A phenylalanine on a surface loop sits in the middle of this binding site, with a leucine, a methionine and several tyrosines around it. It belongs to our target, a 4Fe-4S ferredoxin-type domain-containing protein from Lachnospiraceae.

The target sequence: MPEKIKLDGCVNCRACEMACSLHHTGKFGYKYSSISIGLAGDGVGVCFKEPFTCDTCEGEGENNFQCVKYCYRAKDALRVFIAAQGKGISAV

The starting design, a helical minibinder of 88 residues: GKKARKFLKALLQGRISEENAPRRLLFFLDENKKSITAEEFLKELKSVIEEEGEISKKILISIFGGESAEEALEMVSNLAIAILGENQ

The predicted pose of the binder on its target:
């Protein structure tokens, strides 16, 4: 598991993981989430799981990241984190 | 409240398709986050589970993908606290 990036405001509710799993599989859970929430220094943070499976929420409509949509405590920080990975996504 | 009980009975009696149930739950929580507390929602959830018995537990597992009803209940509890608790 990669080292997590602290999310300012995050309280470890894991709604983002459940929303991401729902996007990929049609069911909640944490297993199929592309991201993982957990300890990051003295707070709570996020990382992309290995192997990388985030598809920028393809099929949910433009700019409709489900993890960000349901992150009520750290939405802006999560949005920035997710957007940063977009620079590495191939257009293929 | 009464909206929560009505929705939860529909969900836990299987009247909402398994395909649509997770998104309907998210929509319900988001739509009502300013009017329903996490405590109220979870109280009604437990009450409906007690009324509906084992079928409600199987439906929870189906929606949340947990290995047990206890794990599924923890997941829905975390979701409710996250969405509803912030606006109390």
């Amino acid at each position: 598991m990669p080292e997590k990036i602290k999310l300012d405001g995050c309280v470890n509710c894991r709604a983002c993981e459940m929303a991401c799993s729902l996007h990929h599989t049609g069911k909640f859970g944490y297993k199929y989430s592309s991201i993982s929430i957990g300890l990051a220094g003295d707070g709570v943070g996020v990382c992309f799981k290995e192997p990388f499976t985030c598809d920028t929420c393809e099929g949910e409509g433009e700019n409709n990241f489900q993890c960000v949509k349901y992150c009520y405590r750290a939405k802006d920080a999560l949005r920035v984190f997710i957007a940063a990975q977009g620079k590495g996504i191939s257009a293929v | 409240g009464k909206k929560a009980r009505k929705f939860l009975k529909a969900l836990l009696q299987g009247r909402i398709s398994e395909e649509n149930a997770p998104r309907r739950l998210l929509f319900f929580l988001d739509e009502n986050k300013k009017s329903i507390t996490a405590e109220e929602f979870l109280k009604e959830l437990k009450s409906v589970i007690e009324e509906e018995g084992e079928i409600s537990k199987k439906i929870l597992i189906s929606i949340f993908g947990g290995e047990s009803a206890e794990e599924a209940l923890e997941m829905v509890s975390n979701l409710a606290i996250a969405i509803l608790g912030e606006n109390q």

At the outset, the binder's Pro22 and Leu26 (helix 2), Ile63 and Phe64 (helix 4) and Leu79 (helix 5) gather around that phenylalanine, target Phe28. Helix 5 also runs from target Tyr30 past Cys13 to Tyr72. Each round mutates the best design so far, the baseline, and is compared with it. All structures and effects here come from a prediction model, and none has been confirmed by experiment.

Round 1 makes the mutation M75V, which, per the model, probably impairs recognition of the target. Met75, on helix 5, lies against target Gly29 and Tyr30, and with valine there the binder can no longer be placed reliably. A short, branched side chain may lack methionine's reach, and it is less at home in a helix. The starting design remains the baseline.

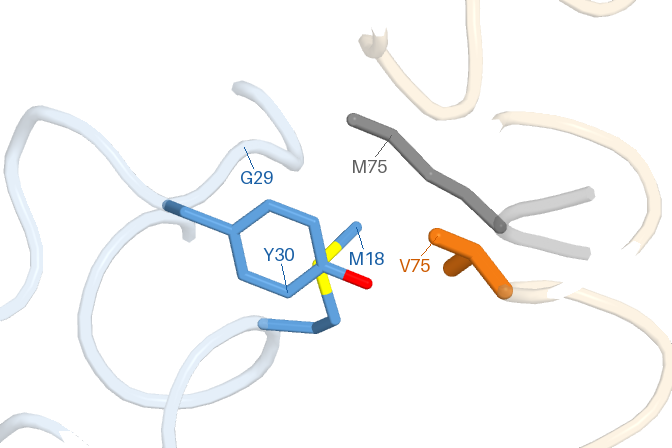
M75V near target Met18, Gly29 and Tyr30, with the old side chain in gray, the new one in orange and target residues in blue. Dashes in these pictures mark polar contacts in a single prediction; the description keeps to bonds found in a majority of the models.

Round 2 evaluates I81W and I83M for their effect on binding, and the model's call is neutral. Both sit on helix 5. Tryptophan at 81 only grazes target Arg73, as isoleucine does, and methionine at 83 takes over the contact with target Tyr72. The larger side chains find nothing new to hold, and neither is kept.

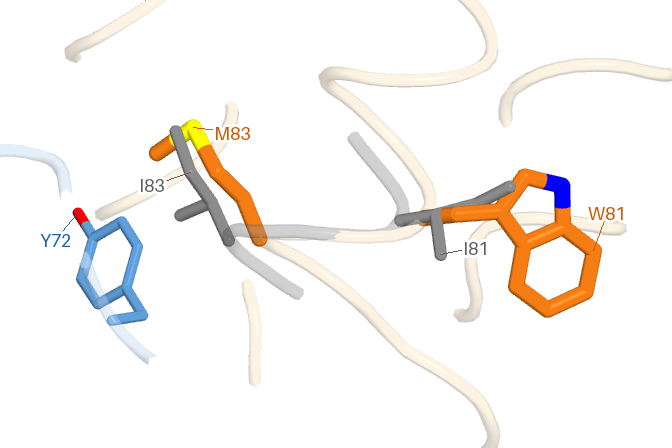
I81W and I83M beside target Tyr72.

Round 3 brings D30E, and for binding to the target it is predicted to be beneficial. Asp30, on helix 2, hydrogen bonds to target Tyr72. Glutamate preserves that bond and also rests against target Tyr70, so its extra methylene seems to add reach and packing surface with no change in charge. Elsewhere, binder Met75 picks up target Met18, while binder Leu79 leaves target Ala15. Glu30 joins the baseline.

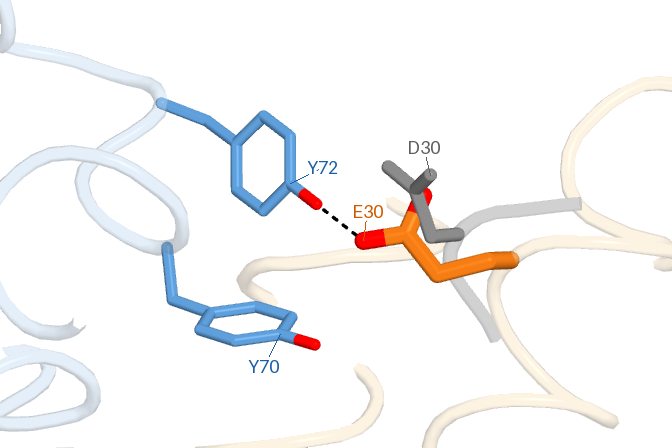
D30E with target Tyr70 and Tyr72.

Round 4 combines R23L, L26Q and F64L, which the model says probably impair recognition severely. In the baseline, Arg23 leans on target Leu22, Leu26 on target Phe28 and Tyr70, and Phe64 on target Met18 and Phe28, with a backbone hydrogen bond to Gly29. The variant has no dependable docked arrangement. Putting a polar amide into a greasy patch and removing an aromatic ring are both plausible costs, but no single mutation can be blamed. All are dropped.

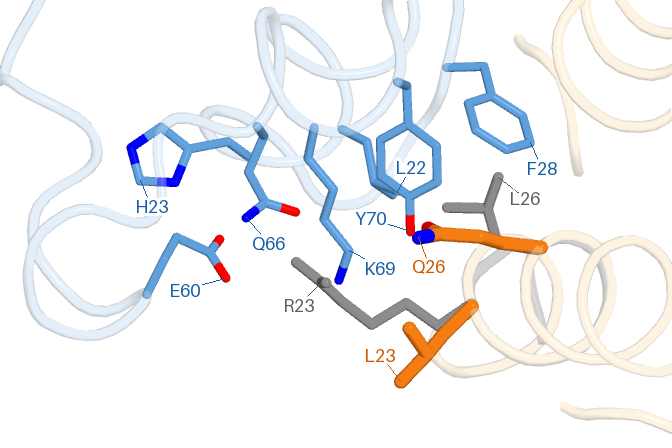
L26Q and R23L, laid onto the earlier design's pose, among target residues including Leu22, Phe28 and Tyr70.

Round 5 tests L26F alone, and the computed call on binding is strongly unfavorable. Leucine fits against target Phe28 and Tyr70, whereas with phenylalanine the model settles on no convincing complex. Both side chains are hydrophobic, so the likely trouble is shape: a rigid ring may be too much for the space by those aromatics. Leu26 stays.

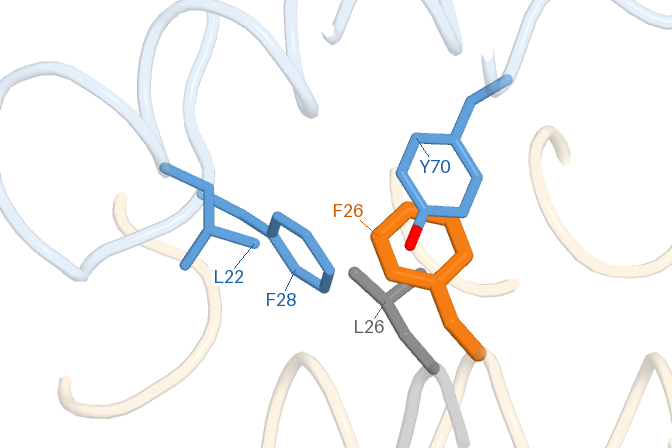
L26F next to target Leu22, Phe28 and Tyr70.

Round 6 introduces P22A, I83V and G85S, a set predicted to benefit binding. Position 22 shifts from target Leu22 and Phe28 to Lys27 and Phe28. Val83 retains the contact that Ile83 now has with target Tyr70, and Ser85 brushes target Tyr72 where glycine has no lasting partner. Binder Glu30 also gains a salt bridge to target Lys69 and binder Ile81 meets Tyr72, while binder Leu26 loses Phe28. This looks like a small resettling of the interface, with the credit impossible to divide. All three mutations enter the baseline.

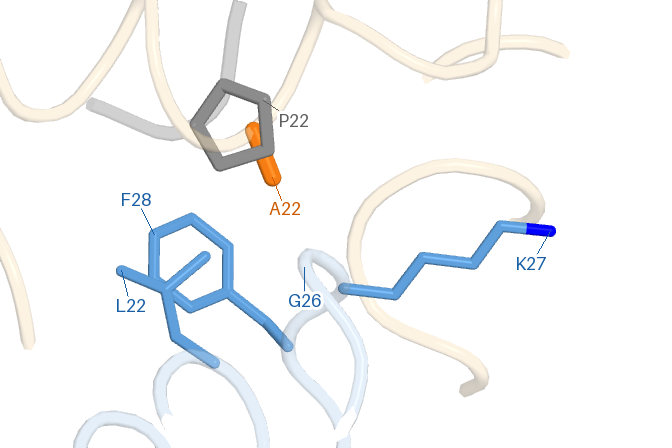
P22A alongside target Leu22, Gly26, Lys27 and Phe28.

Round 7 tries R23I on helix 2, and per the model it probably weakens recognition a great deal. Isoleucine touches target Leu22 just as arginine does, and the only contact lost is a distant one, between binder Ile81 and target Tyr72. That hardly explains so large a drop, though arginine's length and charge may matter beyond its packing. The baseline keeps Arg23.

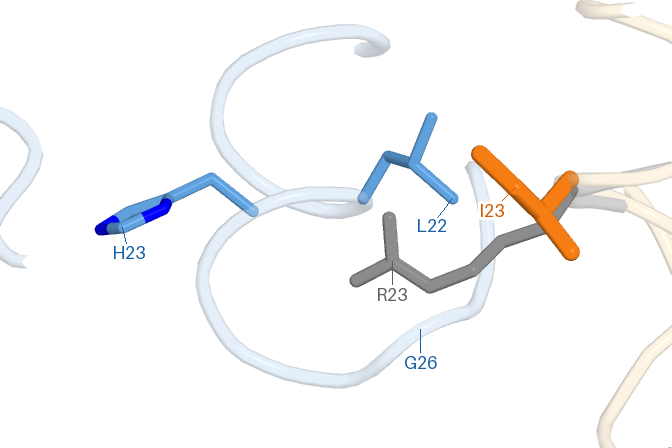
R23I with target Leu22, His23 and Gly26.

Round 8 assesses N78D, and the prediction for binding is unfavorable. Asn78, on helix 5, sits against target Cys13 and hydrogen bonds to its backbone. Aspartate loses the bond and merely skims target Cys13 and Met18; binder Ile81 also slips off target Tyr72, although binder Leu79 gains Met18. Aspartate has nearly the same shape but is charged and cannot donate a hydrogen bond, which suggests that the neutral amide is what counts. Asn78 is retained.

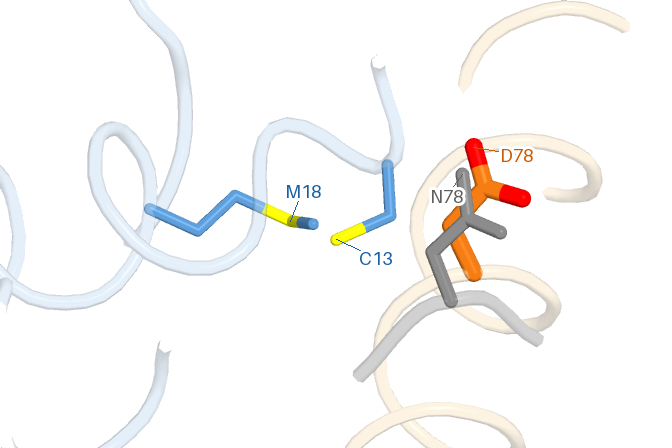
N78D near target Cys13 and Met18.

Round 9 is the reversal A22P, and for binding it is modelled as beneficial. Either residue lies against target Lys27 and Phe28, so the contacts offer no explanation. Proline is often comfortable at the start of a helix and may steady this end of helix 2. Pro22 returns to the baseline, now alongside Val83 and Ser85.

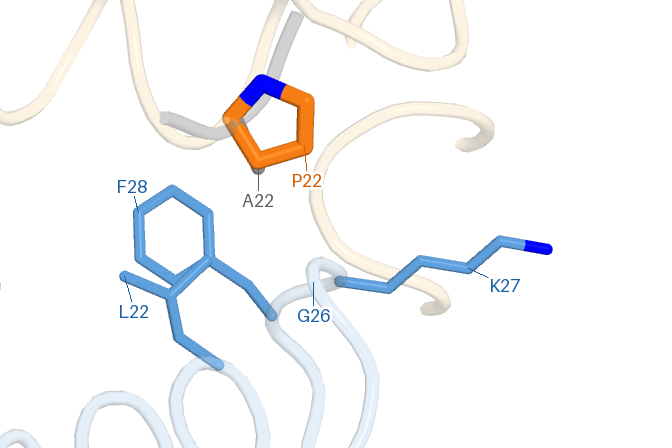
A22P facing target Leu22, Gly26, Lys27 and Phe28.

Round 10 makes S62D, which, according to the model, probably leaves recognition intact. Neither serine nor aspartate at this helix 4 position holds a consistent contact with the target, so the new charge presumably faces solvent. The baseline is unchanged.

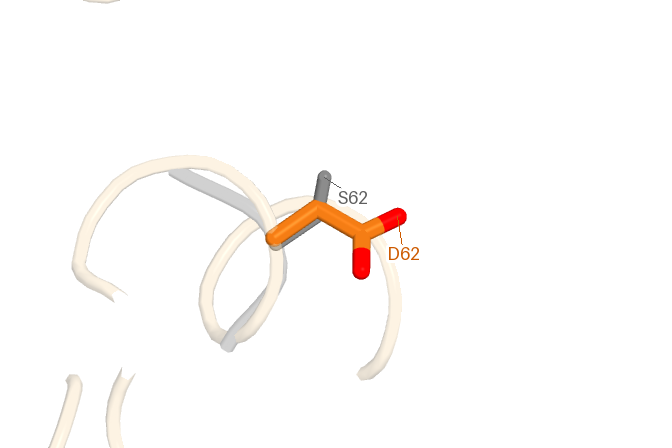
S62D, with no target residue close enough to be drawn.

Round 11 evaluates G65N with L84F, and the computed call on binding is favorable. Gly65, in the loop after helix 4, has no stable partner, but asparagine there hydrogen bonds to the backbone of target Phe28. Position 84 stays off the target as either leucine or phenylalanine. The new bond is the more obvious explanation, although an indirect contribution from Phe84 cannot be excluded. Both are carried forward.

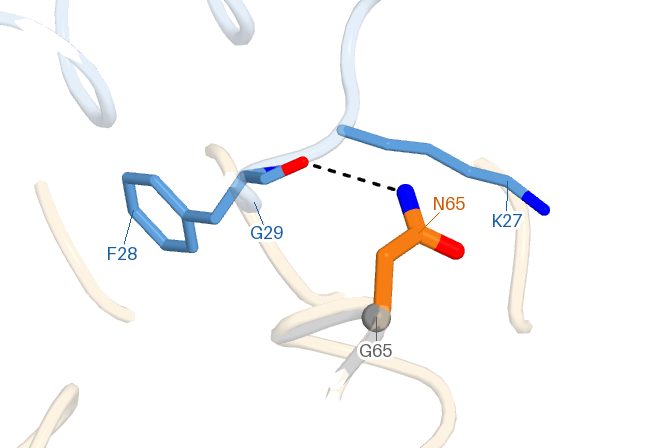
G65N beside target Lys27, Phe28 and Gly29.

Round 12 pairs P22A with E86Q, and for binding the pair is predicted to be neutral. Pro22 now spans target Gly26, Lys27 and Phe28, and alanine gives up Gly26. Just past helix 5, Gln86 settles on target Tyr70, replacing glutamate's faint contacts with target Lys69 and Lys75. A small loss and a small gain may cancel, or neither may matter. The baseline stands.

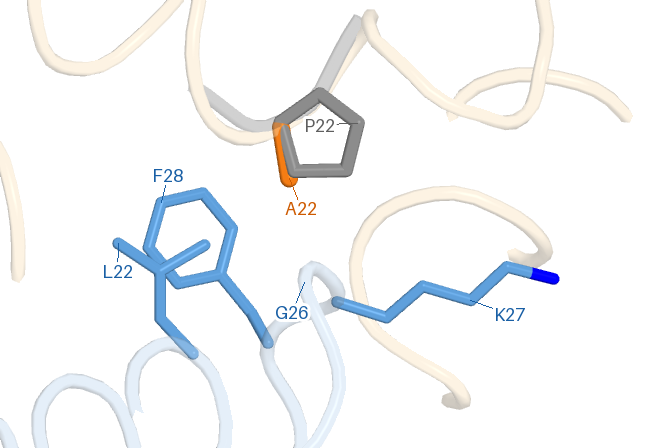
P22A with target Leu22, Gly26, Lys27 and Phe28.

Round 13 shortens the binder's C-terminal side chain with Q88N, and per the model recognition is probably unaffected. Neither amide engages the target for long, as might be expected at a loose chain end. The mutation is not adopted.

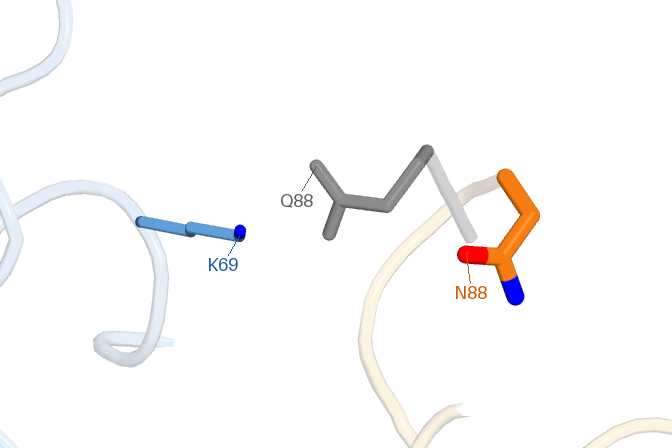
Q88N and target Lys69.

Round 14 puts P22A and S62D together, and the model's call on binding is neutral. Ala22 holds on to target Phe28 but lets go of Gly26 and Lys27. This time Asp62 forms a salt bridge with target Lys27, which binder Asn65 also touches. Exposed salt bridges often earn little because water already satisfies both charges, and that may be the case here. Neither mutation is kept.

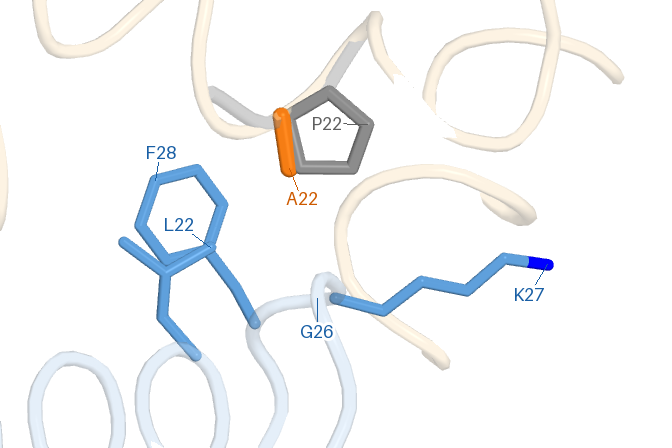
P22A near target Leu22 and the loop residues Gly26, Lys27 and Phe28.

Round 15 isolates P22A, which is expected to be neutral for binding. Again alanine keeps only target Phe28, and binder Asn65 moves against target Lys27. Proline's advantage in round 9 therefore seems to depend on context, perhaps because Asn65, absent then, now helps hold the same target loop. Pro22 remains in the baseline.

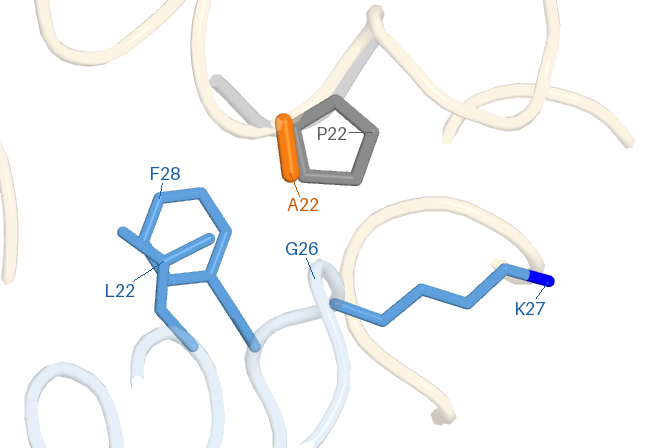
P22A shown against target Leu22, Gly26, Lys27 and Phe28.

Round 16 groups P22A, L45F and S56G, which the model suggests probably impair recognition. Ala22 once more touches only target Phe28, while positions 45 (helix 3) and 56 (helix 4) have no regular target contact before or after. Binder Glu30 loses its salt bridge to target Lys69, though binder Asn65 and Leu79 gain target Lys27 and Met18, respectively. Since P22A alone is neutral, suspicion falls on the other two: a bulkier side chain or a flexible glycine within a helix could disturb the binder's own fold. The set is discarded.

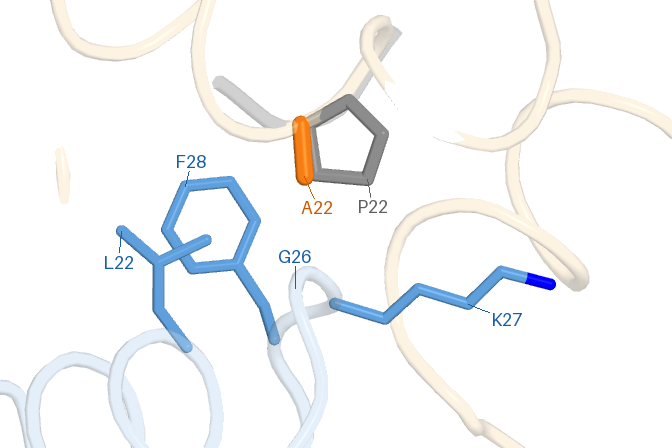
P22A next to target Leu22, Gly26, Lys27 and Phe28.

Round 17 evaluates R23M, I63V and E86R, and the predicted effect on binding is strongly unfavorable. In this baseline, Arg23 hydrogen bonds to the backbone of target Leu22, and Ile63 pairs backbone to backbone with target Phe28. Met23 and Val63 keep the packing but lose those bonds. Arg86 reaches target Lys69 and Tyr70 and bonds to the lysine's backbone, at the price of bringing positive charges together, while binder Glu30 loses its salt bridge to Lys69 and its packing against Tyr70. Any of these changes could contribute, and none goes forward.

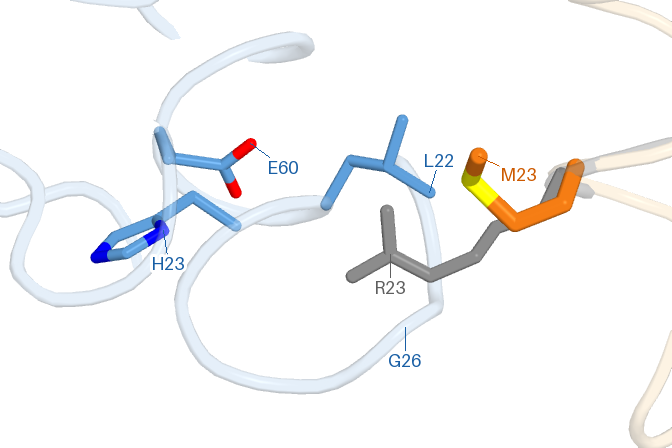
R23M among target Leu22, His23, Gly26 and Glu60.

Round 18 makes N78L, and for binding it is computed to be highly detrimental. Leucine cannot supply asparagine's hydrogen bond to the target Cys13 backbone, and it makes only glancing contact with target Cys13, Met18 and Tyr30. The binder also loses the Asn65 bond to target Phe28 and the packing of Ile81 and Ala82 on target Tyr72. Taken with N78D, this suggests that the amide helps hold helix 5 in position. Asn78 stays.

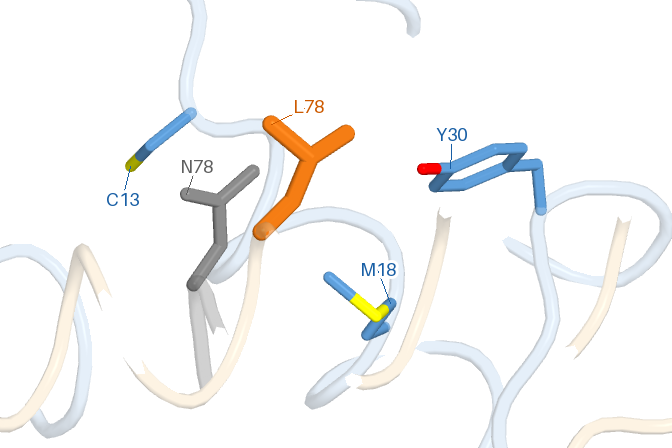
N78L with target Cys13, Met18 and Tyr30.

Round 19 combines F64Q and A82W, and per the model they probably damage recognition badly. Gln64 still touches target Phe28 but gives up Met18 and the backbone bond to Gly29. Trp82 trades alanine's contact with target Tyr72 for Val11, Cys13 and Arg73. Binder Asn78 loses its bond to Cys13, and binder Glu30 exchanges its polar links to target Lys69 and Tyr70 for one to Tyr72. New contacts from binder Arg23 to target Glu60 and binder Leu25 to Phe28 do not compensate. Lost hydrophobic packing, crowding by tryptophan or both may be responsible, and the baseline is kept.

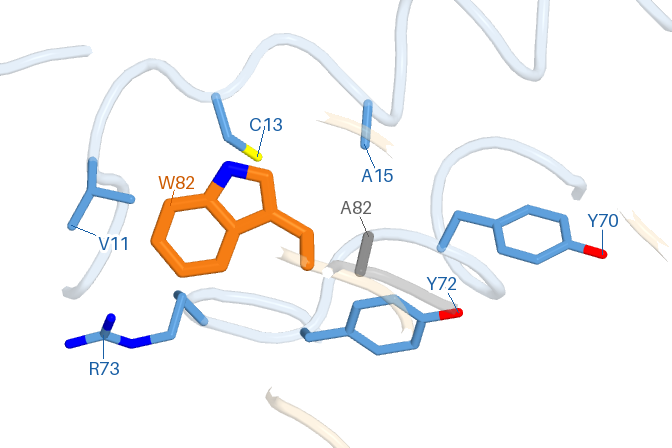
A82W surrounded by target residues including Val11, Cys13, Tyr72 and Arg73.

The best design overall is the one from round 11, carrying D30E, G65N, I83V, L84F and G85S. It is predicted to bind far better than the starting design, and the model is confident in its interface.

Its sequence: GKKARKFLKALLQGRISEENAPRRLLFFLEENKKSITAEEFLKELKSVIEEEGEISKKILISIFNGESAEEALEMVSNLAIAVFSENQ

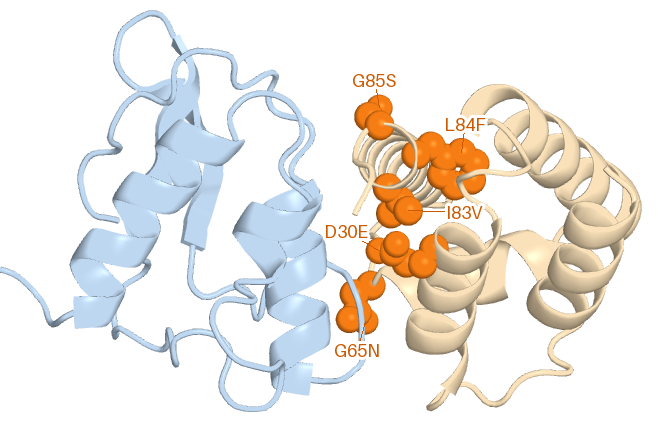
The whole final complex, with the target in pale blue, the binder in pale orange and side chains that differ from the start as orange spheres.

So what does this target want? The predictions favor a well-fitted hydrophobic surface over target Phe28, Met18 and Tyr70, supplied by binder Leu26, Ile63, Phe64, Met75, Leu79 and Val83. Single mutations support leucine over an aromatic ring at 26, and long, flexible methionine over valine at 75. The case for an aromatic at 64, and for a small residue at 82 against target Tyr72, rests only on combined mutations. Position 22 takes proline or, in the final setting, alanine.

Around that patch, the predictions favor polar side chains that reach the target's backbone: Asn78 to Cys13, Arg23 to Leu22 and, less certainly, Asn65 to Phe28. These add to the main-chain bonds from binder positions 63 and 64 to target Phe28 and Gly29. At binder position 30, glutamate is preferred to aspartate, and it ends up engaging target Lys69 and Tyr70.

The changes to avoid are hydrophobic replacements for Arg23 or Asn78, an acid at 78, extra bulk at 26 and, more tentatively, mutations that could unsettle the helices behind the interface. The substitutions tried at peripheral positions 62 and 88 make little predicted difference.